# Reading a binder's interface on Thalassospira ribonuclease H

The surface we'll look at lies on ribonuclease H from Thalassospira: the side of a beta sheet, its neighbouring loops and helices, and the protein's N-terminus. An 87-residue minibinder covered it in the starting model. No experimental measurements entered this work; the structures and binding effects were all computational predictions.

Target sequence: MLTENQPVTIHTGAACRGNPGPGGWSAILRKGAREKIITGFESITTNQRMELTAAISGLKALKRPTHVVIITDSKSLADGITQWIETWQRNDWQNSSGNPVANTDLWKSLMVLNQTHQTLWEWVSARSGDTENNRADRHARQALLKNIR

Starting binder: MDLPRNPTIAQLQEWLPEVQRAYEAYLARLRAIGKTPEERIAEAAAARGGPIDPLSDGPGTPEDREAVGQYAMVSELLRRRLRRAAQ

Predicted starting complex, target first:
């Protein structure tokens, strides 16, 4: 009963050493008491690419269209997917300066997933003390550190 | 519903009665046929012949999933934002 009326939540995390440089990402999927943690590493990447990859990978782990709340401490990710993506589509993926939007490949992938699922997004400050955001950040850092040794 | 993807507390509060009503109607439909939500999920999984995926599997019909999912999503986000605002 209680588990049924709890949505899937996805907490994302990202860490990158350098820009560009090696990076790690995490996604923590939860529904009630159930939890699934996925992580990854890329040897040459950026923080924004890791933030996007975390959200994409989290949403891809859902087997069918799902009602999901995504929580991130990345303001650019949250604002991009909830505010800017419509304008980018209308402007053929160019920013206000007439240049291509950075990481358009990943934004397009995320847009498709954001339309496949029913999503609501929440930004949280990294300083908020949000327990699950802190866990996601730690998993992303661990994925990074394990792979650069 | 036409709720923005990053809704305010006020927007969530405005939408909550409608999603709650849809969820209560779902529960009423189950009571009318003598079933619990858990029994409906188990029946749907059995009909598919595969294991239940607790992250993806839910009520059997698309209408049932919509009623349950919308309520769950709005309720959780509202709770999170109210908790954060009280800090």
């Amino acid at each position: 009963m209680l588990t049924e009326n709890q949505p899937v939540t996805i907490h994302t995390g990202a860490a990158c050493r350098g820009n560009p440089g090696p990076g790690g990402w995490s996604a923590i999927l939860r529904k009630g008491a159930r939890e699934k943690i996925i992580t990854g590493f890329e040897s040459i990447t950026t923080n924004q690419r890791m933030e996007l990859t975390a959200a994409i990978s989290g949403l891809k782990a859902l087997k069918r269209p799902t009602h999901v709340v995504i929580i991130t401490d990345s303001k650019s990710l949250a604002d991009g997917i909830t505010q800017w993506i419509e304008t980018w589509q209308r402007n053929d993926w160019q920013n206000s300066s007439g240049n291509p939007v950075a990481n358009t490949d990943l934004w397009k992938s995320l847009m498709v997933l954001n339309q496949t699922h029913q999503t609501l997004w929440e930004w949280v400050s990294a300083r908020s003390g949000d327990t699950e955001n802190n866990r996601a950040d730690r998993h992303a850092r661990q994925a990074l550190l394990k792979n650069i040794r | 519903m036409d709720l923005p993807r990053n809704p305010t507390i006020a927007q969530l509060q405005e939408w909550l009665p409608e999603v709650q009503r849809a969820y209560e109607a779902y529960l009423a439909r189950l009571r009318a046929i003598g079933k619990t939500p858990e029994e409906r999920i188990a029946e749907a999984a059995a009909a598919r012949g595969g294991p239940i995926d607790p992250l993806s599997d839910g009520p059997g019909t698309p209408e049932d999933r919509e009623a349950v999912g919308q309520y769950a999503m709005v309720s959780e986000l509202l709770r999170r934002r109210l908790r954060r605002a009280a800090q």

At each step, a script made two changes to the binder. The result was compared with the best design so far, the parent sequence, and only improvements were carried forward.

## The sheet and its edge

Step 1 changed Ile41 to Leu and Met73 to Ile. Ile41 had grazed target Glu4, while Met73 lay across target residues 67–69 and 118–120. Here's my read on the pair: probably a gain in predicted affinity, so both stayed. Leu41 made no lasting contact, and Ile73 settled on target His67, Val68, Val69 and Leu120. A compact, branched side chain may suit that largely hydrophobic patch, though neither change was tested alone.

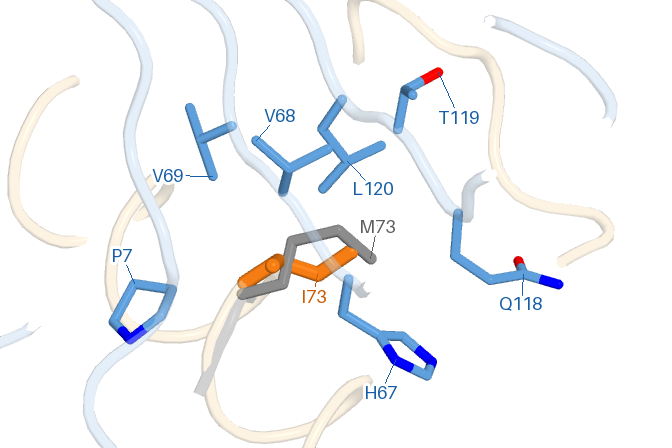
Met73 to Ile beside target His67, Val69 and Leu120, with the old side chain gray, the new orange and target residues blue. Dashes in these pictures mark polar contacts in a single prediction; the description keeps to bonds found in a majority of the models.

Step 2 changed Tyr23 to Asn and Arg80 to Phe. Tyr23 had rested on target Asn5; Arg80 lay against target Ile71 and formed salt bridges with Glu122 and Asp130. Modelled engagement fell far below the parent sequence's. Asn23 lost contact, and Phe80 touched target Glu122 and Val124. An uncharged ring was probably a poor partner for those acids.

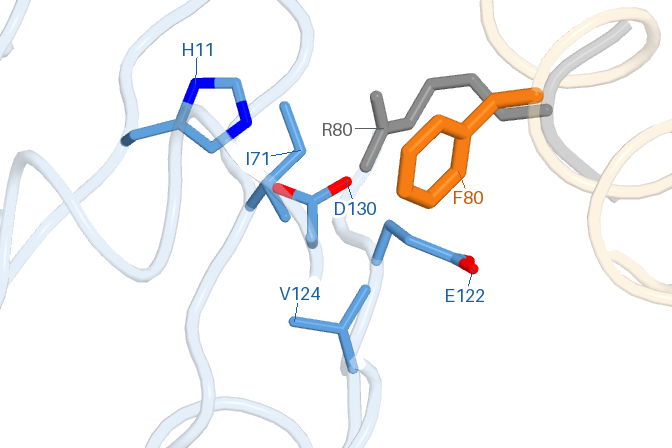
Arg80 to Phe near target Ile71, Glu122 and Asp130.

Step 3 changed Asn6, which touched target Thr82, to Gln, and Leu77, which sat on target Leu120 and Glu122, to Tyr. With these applied, predicted binding was reduced. Yet Gln6 hydrogen-bonded to target Asp79 and Thr82, and Tyr77 reached target Val69 and Trp121. Extra contacts did not ensure a better fit; perhaps the ring was too bulky.

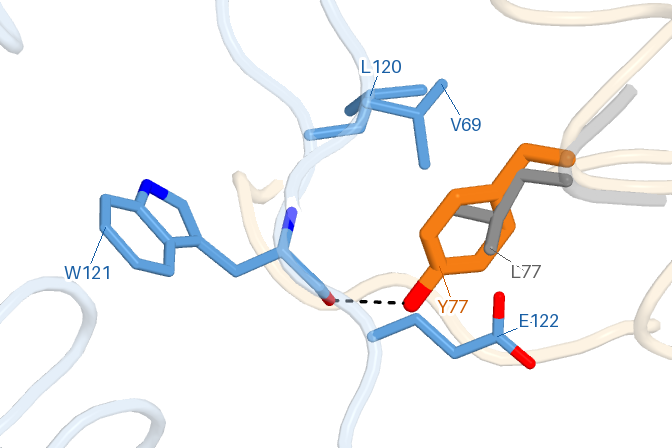
Leu77 to Tyr among target Val69, Leu120, Trp121 and Glu122.

Step 4 changed Arg5 to Phe and Asp53 to Asn. Arg5 had touched target Thr82, hydrogen-bonded to Asn114 and Thr119, and paired its backbone with that of Trp121. Asp53 lay against target Lys63. My read: a large loss in predicted affinity. No reliable pose emerged, so I can only suspect the missing side-chain hydrogen bonds or the lost charge beside the lysine.

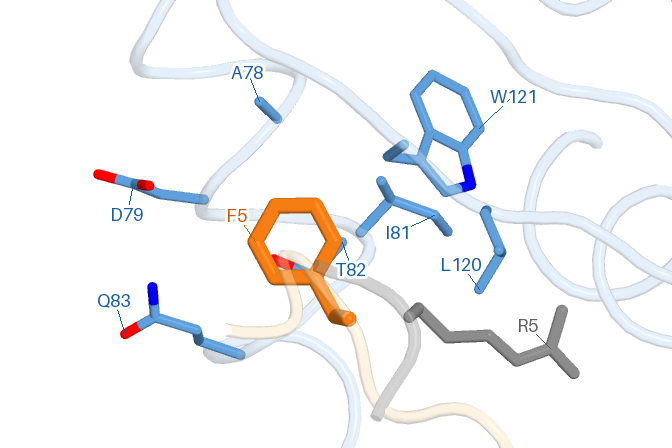
Arg5 to Phe, overlaid on the earlier pose, near target Thr82 and Trp121.

Step 5 changed Pro4, which skimmed target Leu120, to Tyr, and Arg5, with its bonds at the sheet's edge, to Pro. The computed effect on engagement was a reduction. Tyr4 added little. Pro5 kept the backbone link to target Trp121, but its side chain cannot donate hydrogen bonds, which may explain the drop.

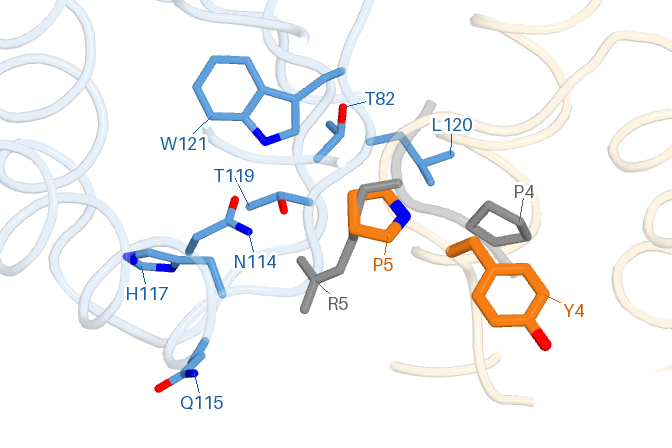
Arg5 to Pro and Pro4 to Tyr near target Asn114, Thr119 and Trp121.

Step 6 changed Leu77, on target Leu120 and Glu122, to Met, and Arg84, which paired with target Glu122 and touched Val124, to Leu. Binding was expected to weaken. Met77 additionally reached target Trp121, while Leu84 hardly met the surface. A floppier side chain at 77, or a greasy one near the acids, could have been responsible.

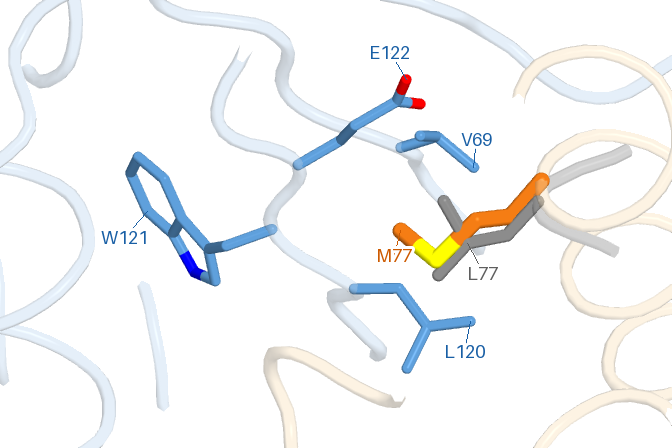
Leu77 to Met beside target Leu120, Trp121 and Glu122.

## The loops and the sheet's centre

Step 7 changed Arg5, bonded to target Asn114 and Thr119, to His, and Leu55, lying on target Leu29 and Lys36, to Arg. I read this as a large loss in modelled affinity. His5 kept similar partners, but Arg55 left its site, and binder Ser56 let go of target Lys63. The target's basic surroundings may have disfavoured another positive charge.

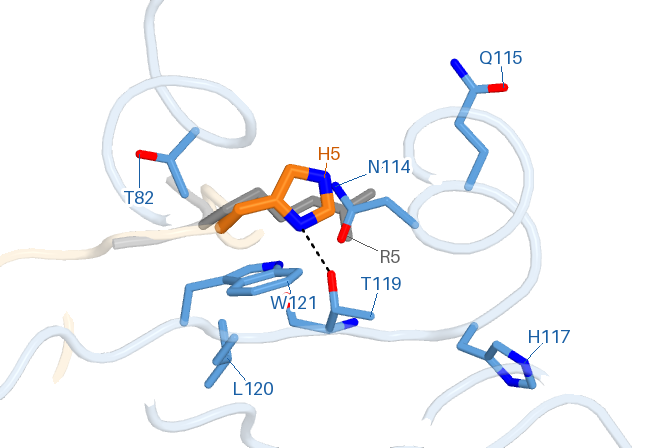
Arg5 to His near target Thr82, Asn114 and Thr119.

Step 8 changed Tyr23, on target Asn5, and Ile73, on the central patch around target Val69, both to His. Predicted engagement dropped sharply. His23 had no stable partner. His73 hydrogen-bonded to the target backbone at Val68 and Gln118 but lost Val69. Burying a polar ring there may have cost more than those bonds repaid.

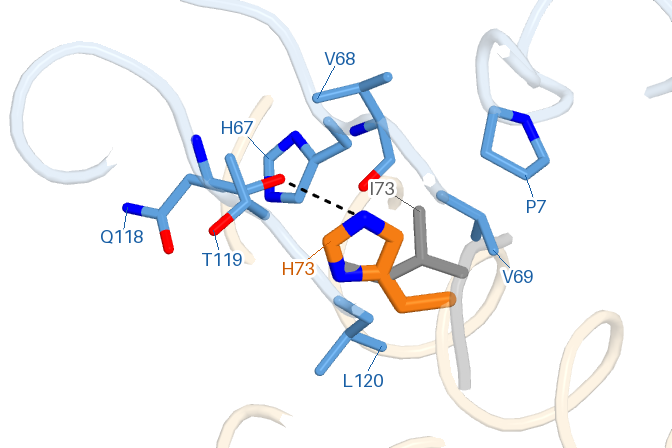
Ile73 to His among target Val68, Val69, Gln118 and Leu120.

Step 9 changed Pro54, against target Arg34, and Glu66, hydrogen-bonded to target His67, both to Tyr. With these in place, computed binding was much reduced. Tyr54 met target Asn5 instead, Tyr66 met target Gln118, and binder Leu55 lost both partners. Removing the rigid proline may have rearranged the loop.

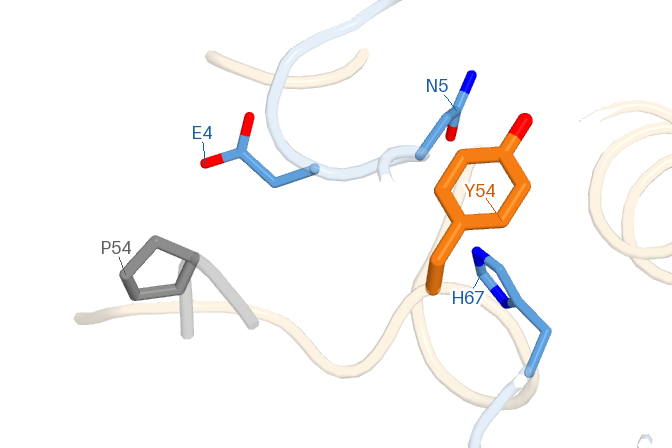
Pro54 to Tyr near target Glu4, Asn5 and His67, with the old binder overlaid on the new pose.

Step 10 changed Leu55, on target Leu29 and Lys36, to Glu, and Arg65, just brushing target His67, to His. My read: probably a loss in predicted affinity. His65 remained peripheral, while Glu55 hydrogen-bonded to target His67. Like arginine, glutamate abandoned the leucine's site, suggesting that a hydrophobic side chain helped seat this loop.

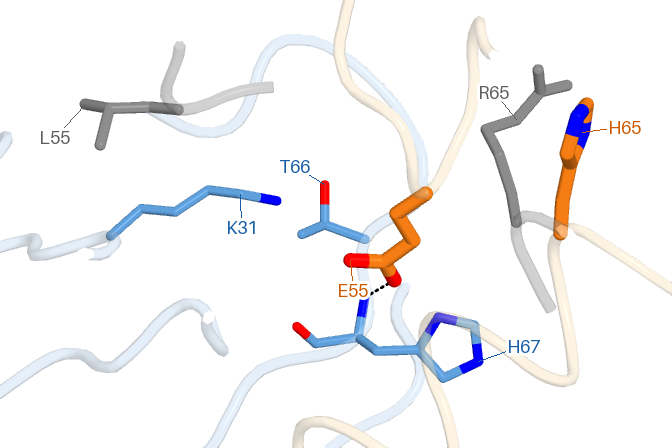
Leu55 to Glu and Arg65 to His near target Lys31, Thr66 and His67, with the old binder overlaid on the new pose.

Step 11 changed Asp57, salt-bridged to target Arg64, to Gln, and Gly69, in glancing contact with target His67, to Thr. Modelled engagement was greatly reduced, and the binder found no dependable placement. Either the lost charge or crowding where glycine had left room might account for it.

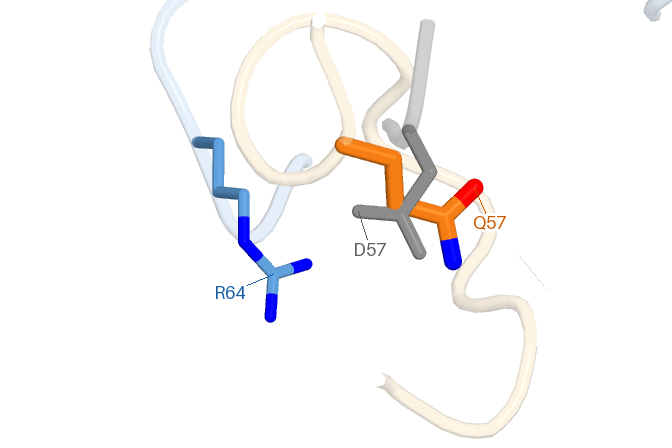
Asp57 to Gln beside target Arg64, overlaid on the earlier pose.

## The first helix and the N-termini

Step 12 changed Trp15 to Tyr and Ile33 to Ala, in the binder's first helix; neither had touched the target consistently. With both applied, predicted binding was enhanced, and this became the parent sequence. The new residues also stayed clear, but binder Tyr26 and Arg40 picked up a hydrogen bond and a salt bridge to target Glu4. Any benefit was presumably indirect, perhaps through helix packing.

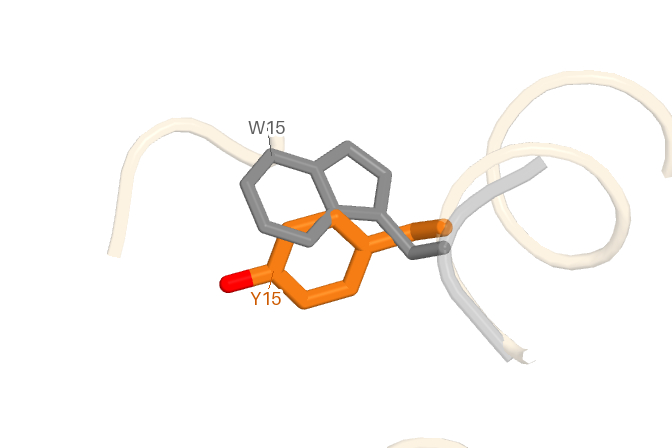
Trp15 to Tyr, with no target residue close enough to draw.

Step 13 changed Leu3, on target Leu120, to Ile, and Arg40, paired with target Glu4, to Asp. Here's my read: probably no real difference in computed affinity, so the parent sequence stayed. Ile3 preserved the hydrophobic contact, while Asp40 lost touch. That salt bridge seemed dispensable.

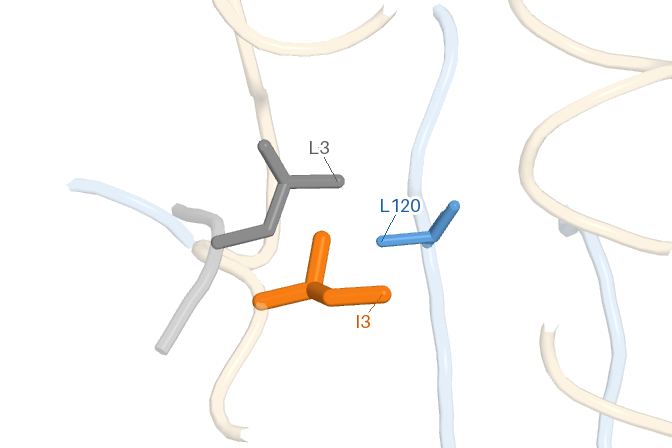
Leu3 to Ile against target Leu120.

## The long interface helix and its flanks

Step 14 changed Glu66, hydrogen-bonded to target His67 and Gln118, to Lys, and Leu77, on target Leu120 and Glu122, to Phe. The predicted effect on engagement was a steep decline. Lys66 lost both bonds. Phe77 spread onto target Val69 and Trp121, while binder Leu3 came off target Leu120. Both charge reversal and bulk were plausible causes.

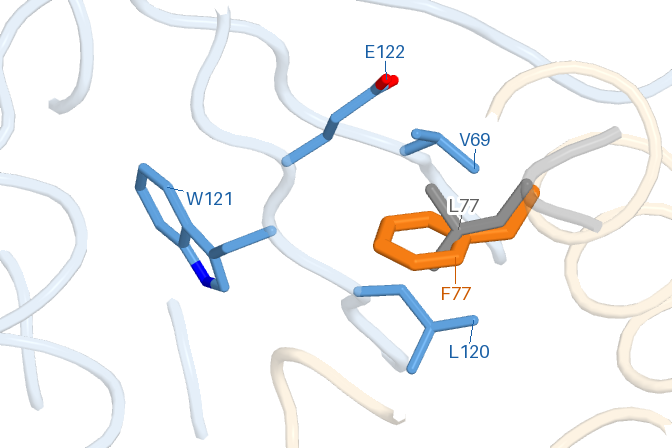
Leu77 to Phe among target Val69, Leu120, Trp121 and Glu122.

Step 15 changed Glu76, against target Pro7, to Asp, and Arg81 to Phe. Arg81 had bonded to the target's Trp121 backbone and paired with Glu122. Binding was expected to be far weaker, and no trustworthy pose formed. Aspartate is shorter and less comfortable in helices, and phenylalanine cannot make arginine's polar bonds; either could have mattered.

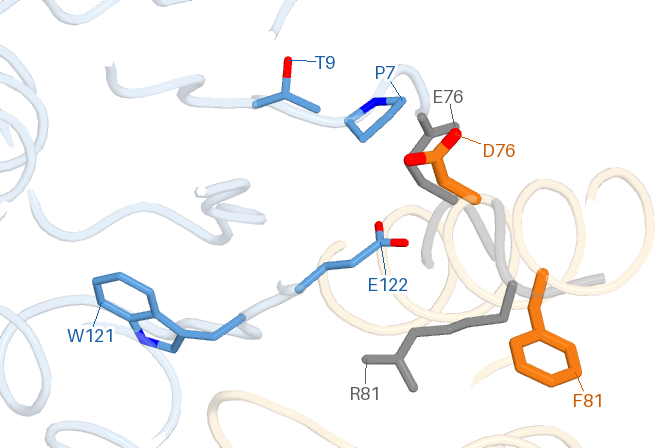
Glu76 to Asp and Arg81 to Phe near target Pro7, Trp121 and Glu122, overlaid on the earlier pose.

Step 16 changed Met1, which had no regular partner, to Leu, and Asp53, against target Lys63, to Glu. I read a loss in modelled affinity. Leu1 stayed free and Glu53 kept its contact, but binder Asp57 no longer lay against target Arg64. The longer acid may have nudged the loop.

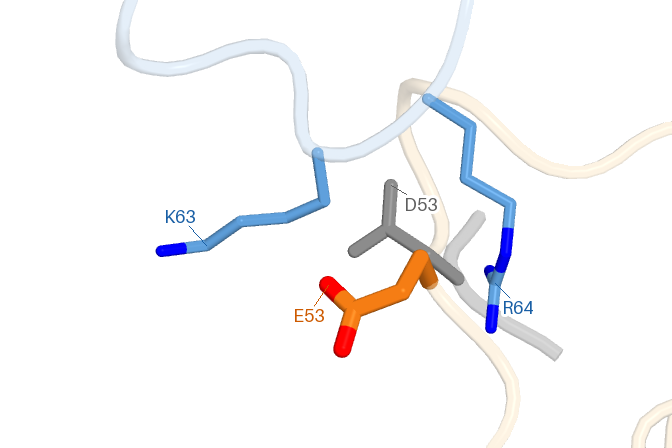
Asp53 to Glu beside target Lys63 and Arg64.

Step 17 changed Ala72, on target Asn5 and Pro7, to Gly, and Arg84, paired with target Glu122 and Asp130, to Asn. Predicted engagement was comparable, and neither change was kept. Gly72 made only faint contact, while Asn84 hydrogen-bonded to target Glu122. Polarity, even without charge, apparently sufficed at 84.

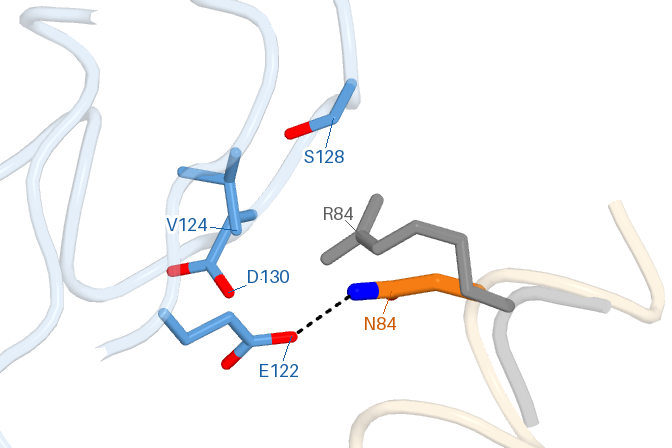
Arg84 to Asn near target Glu122, Val124 and Asp130.

Step 18 changed Arg5, bonded to target Asn114 and Thr119, to Ile, and Pro54, against target Arg34, to Glu. With these applied, computed binding was reduced. Ile5 nestled against target Ile81, Thr82 and Trp121, and Glu54 formed a salt bridge with target Arg34. Those gains apparently did not offset the hydrogen bonds lost at position 5 and from binder Ser56.

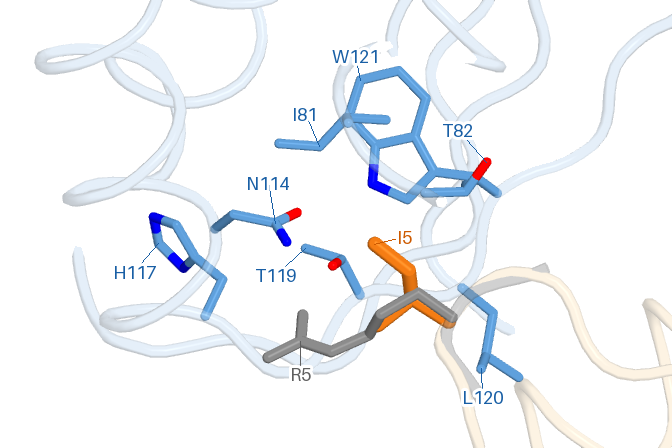
Arg5 to Ile among target Ile81, Thr82 and Trp121.

Step 19 changed Arg5, at the same edge site, to Gln, and Arg84, paired with target Glu122 and Asp130, to Ile. My read: a large loss in predicted affinity. Gln5 still hydrogen-bonded to target Asn114 and Thr119, but Ile84 scarcely touched anything, and several bonds to the target's N-terminus vanished. As with leucine, a nonpolar residue at 84 may have been a poor match.

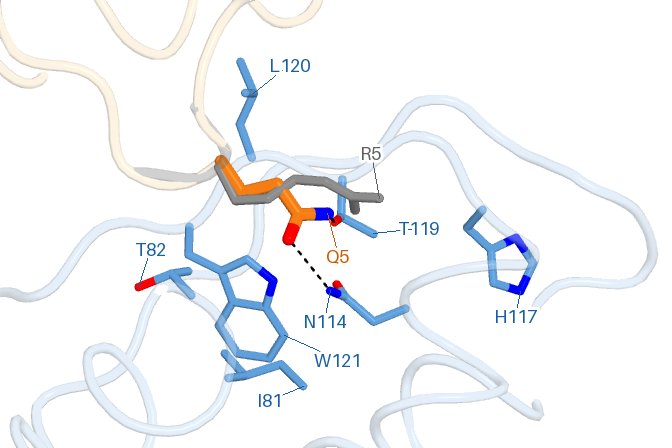
Arg5 to Gln near target Thr82, Asn114 and Thr119.

## The whole interface

The best design came from step 12 and carried Trp15 to Tyr, Ile33 to Ala, Ile41 to Leu and Met73 to Ile. Its predicted binding was far better than the start's, with a confidently modelled interface.

Final binder: MDLPRNPTIAQLQEYLPEVQRAYEAYLARLRAAGKTPEERLAEAAAARGGPIDPLSDGPGTPEDREAVGQYAIVSELLRRRLRRAAQ

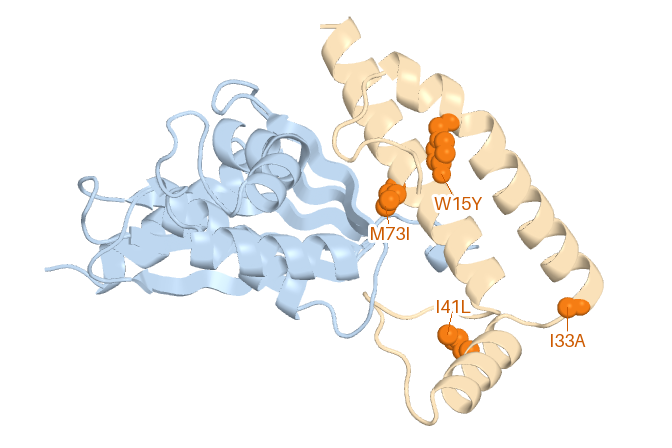
The final complex, with the target pale blue, the binder pale orange and the changed side chains as orange spheres.

So what did this target want? Changes came in pairs, so each preference is an inference. The predictions favoured a compact hydrophobic centre, with binder Ile73 and Leu77 over target Val69 and Leu120. Designs with histidine at 73, or methionine or aromatic rings at 77, fared worse.

Around that centre, they favoured complementary polar groups: binder Arg80, Arg81 and a polar residue at 84 by target Glu122 and Asp130; binder Asp53 and Asp57 by target Lys63 and Arg64; and binder Glu66 by target His67. Binder Arg5 held the sheet's edge, and every design replacing it declined, even when similar hydrogen bonds survived.

Finally, they favoured keeping binder Tyr23 against target Asn5, and binder Pro54 and Leu55 seated in their loop. The things to avoid were charge at 55, greasy side chains beside the target's acids, and trading a snug fit for extra contacts.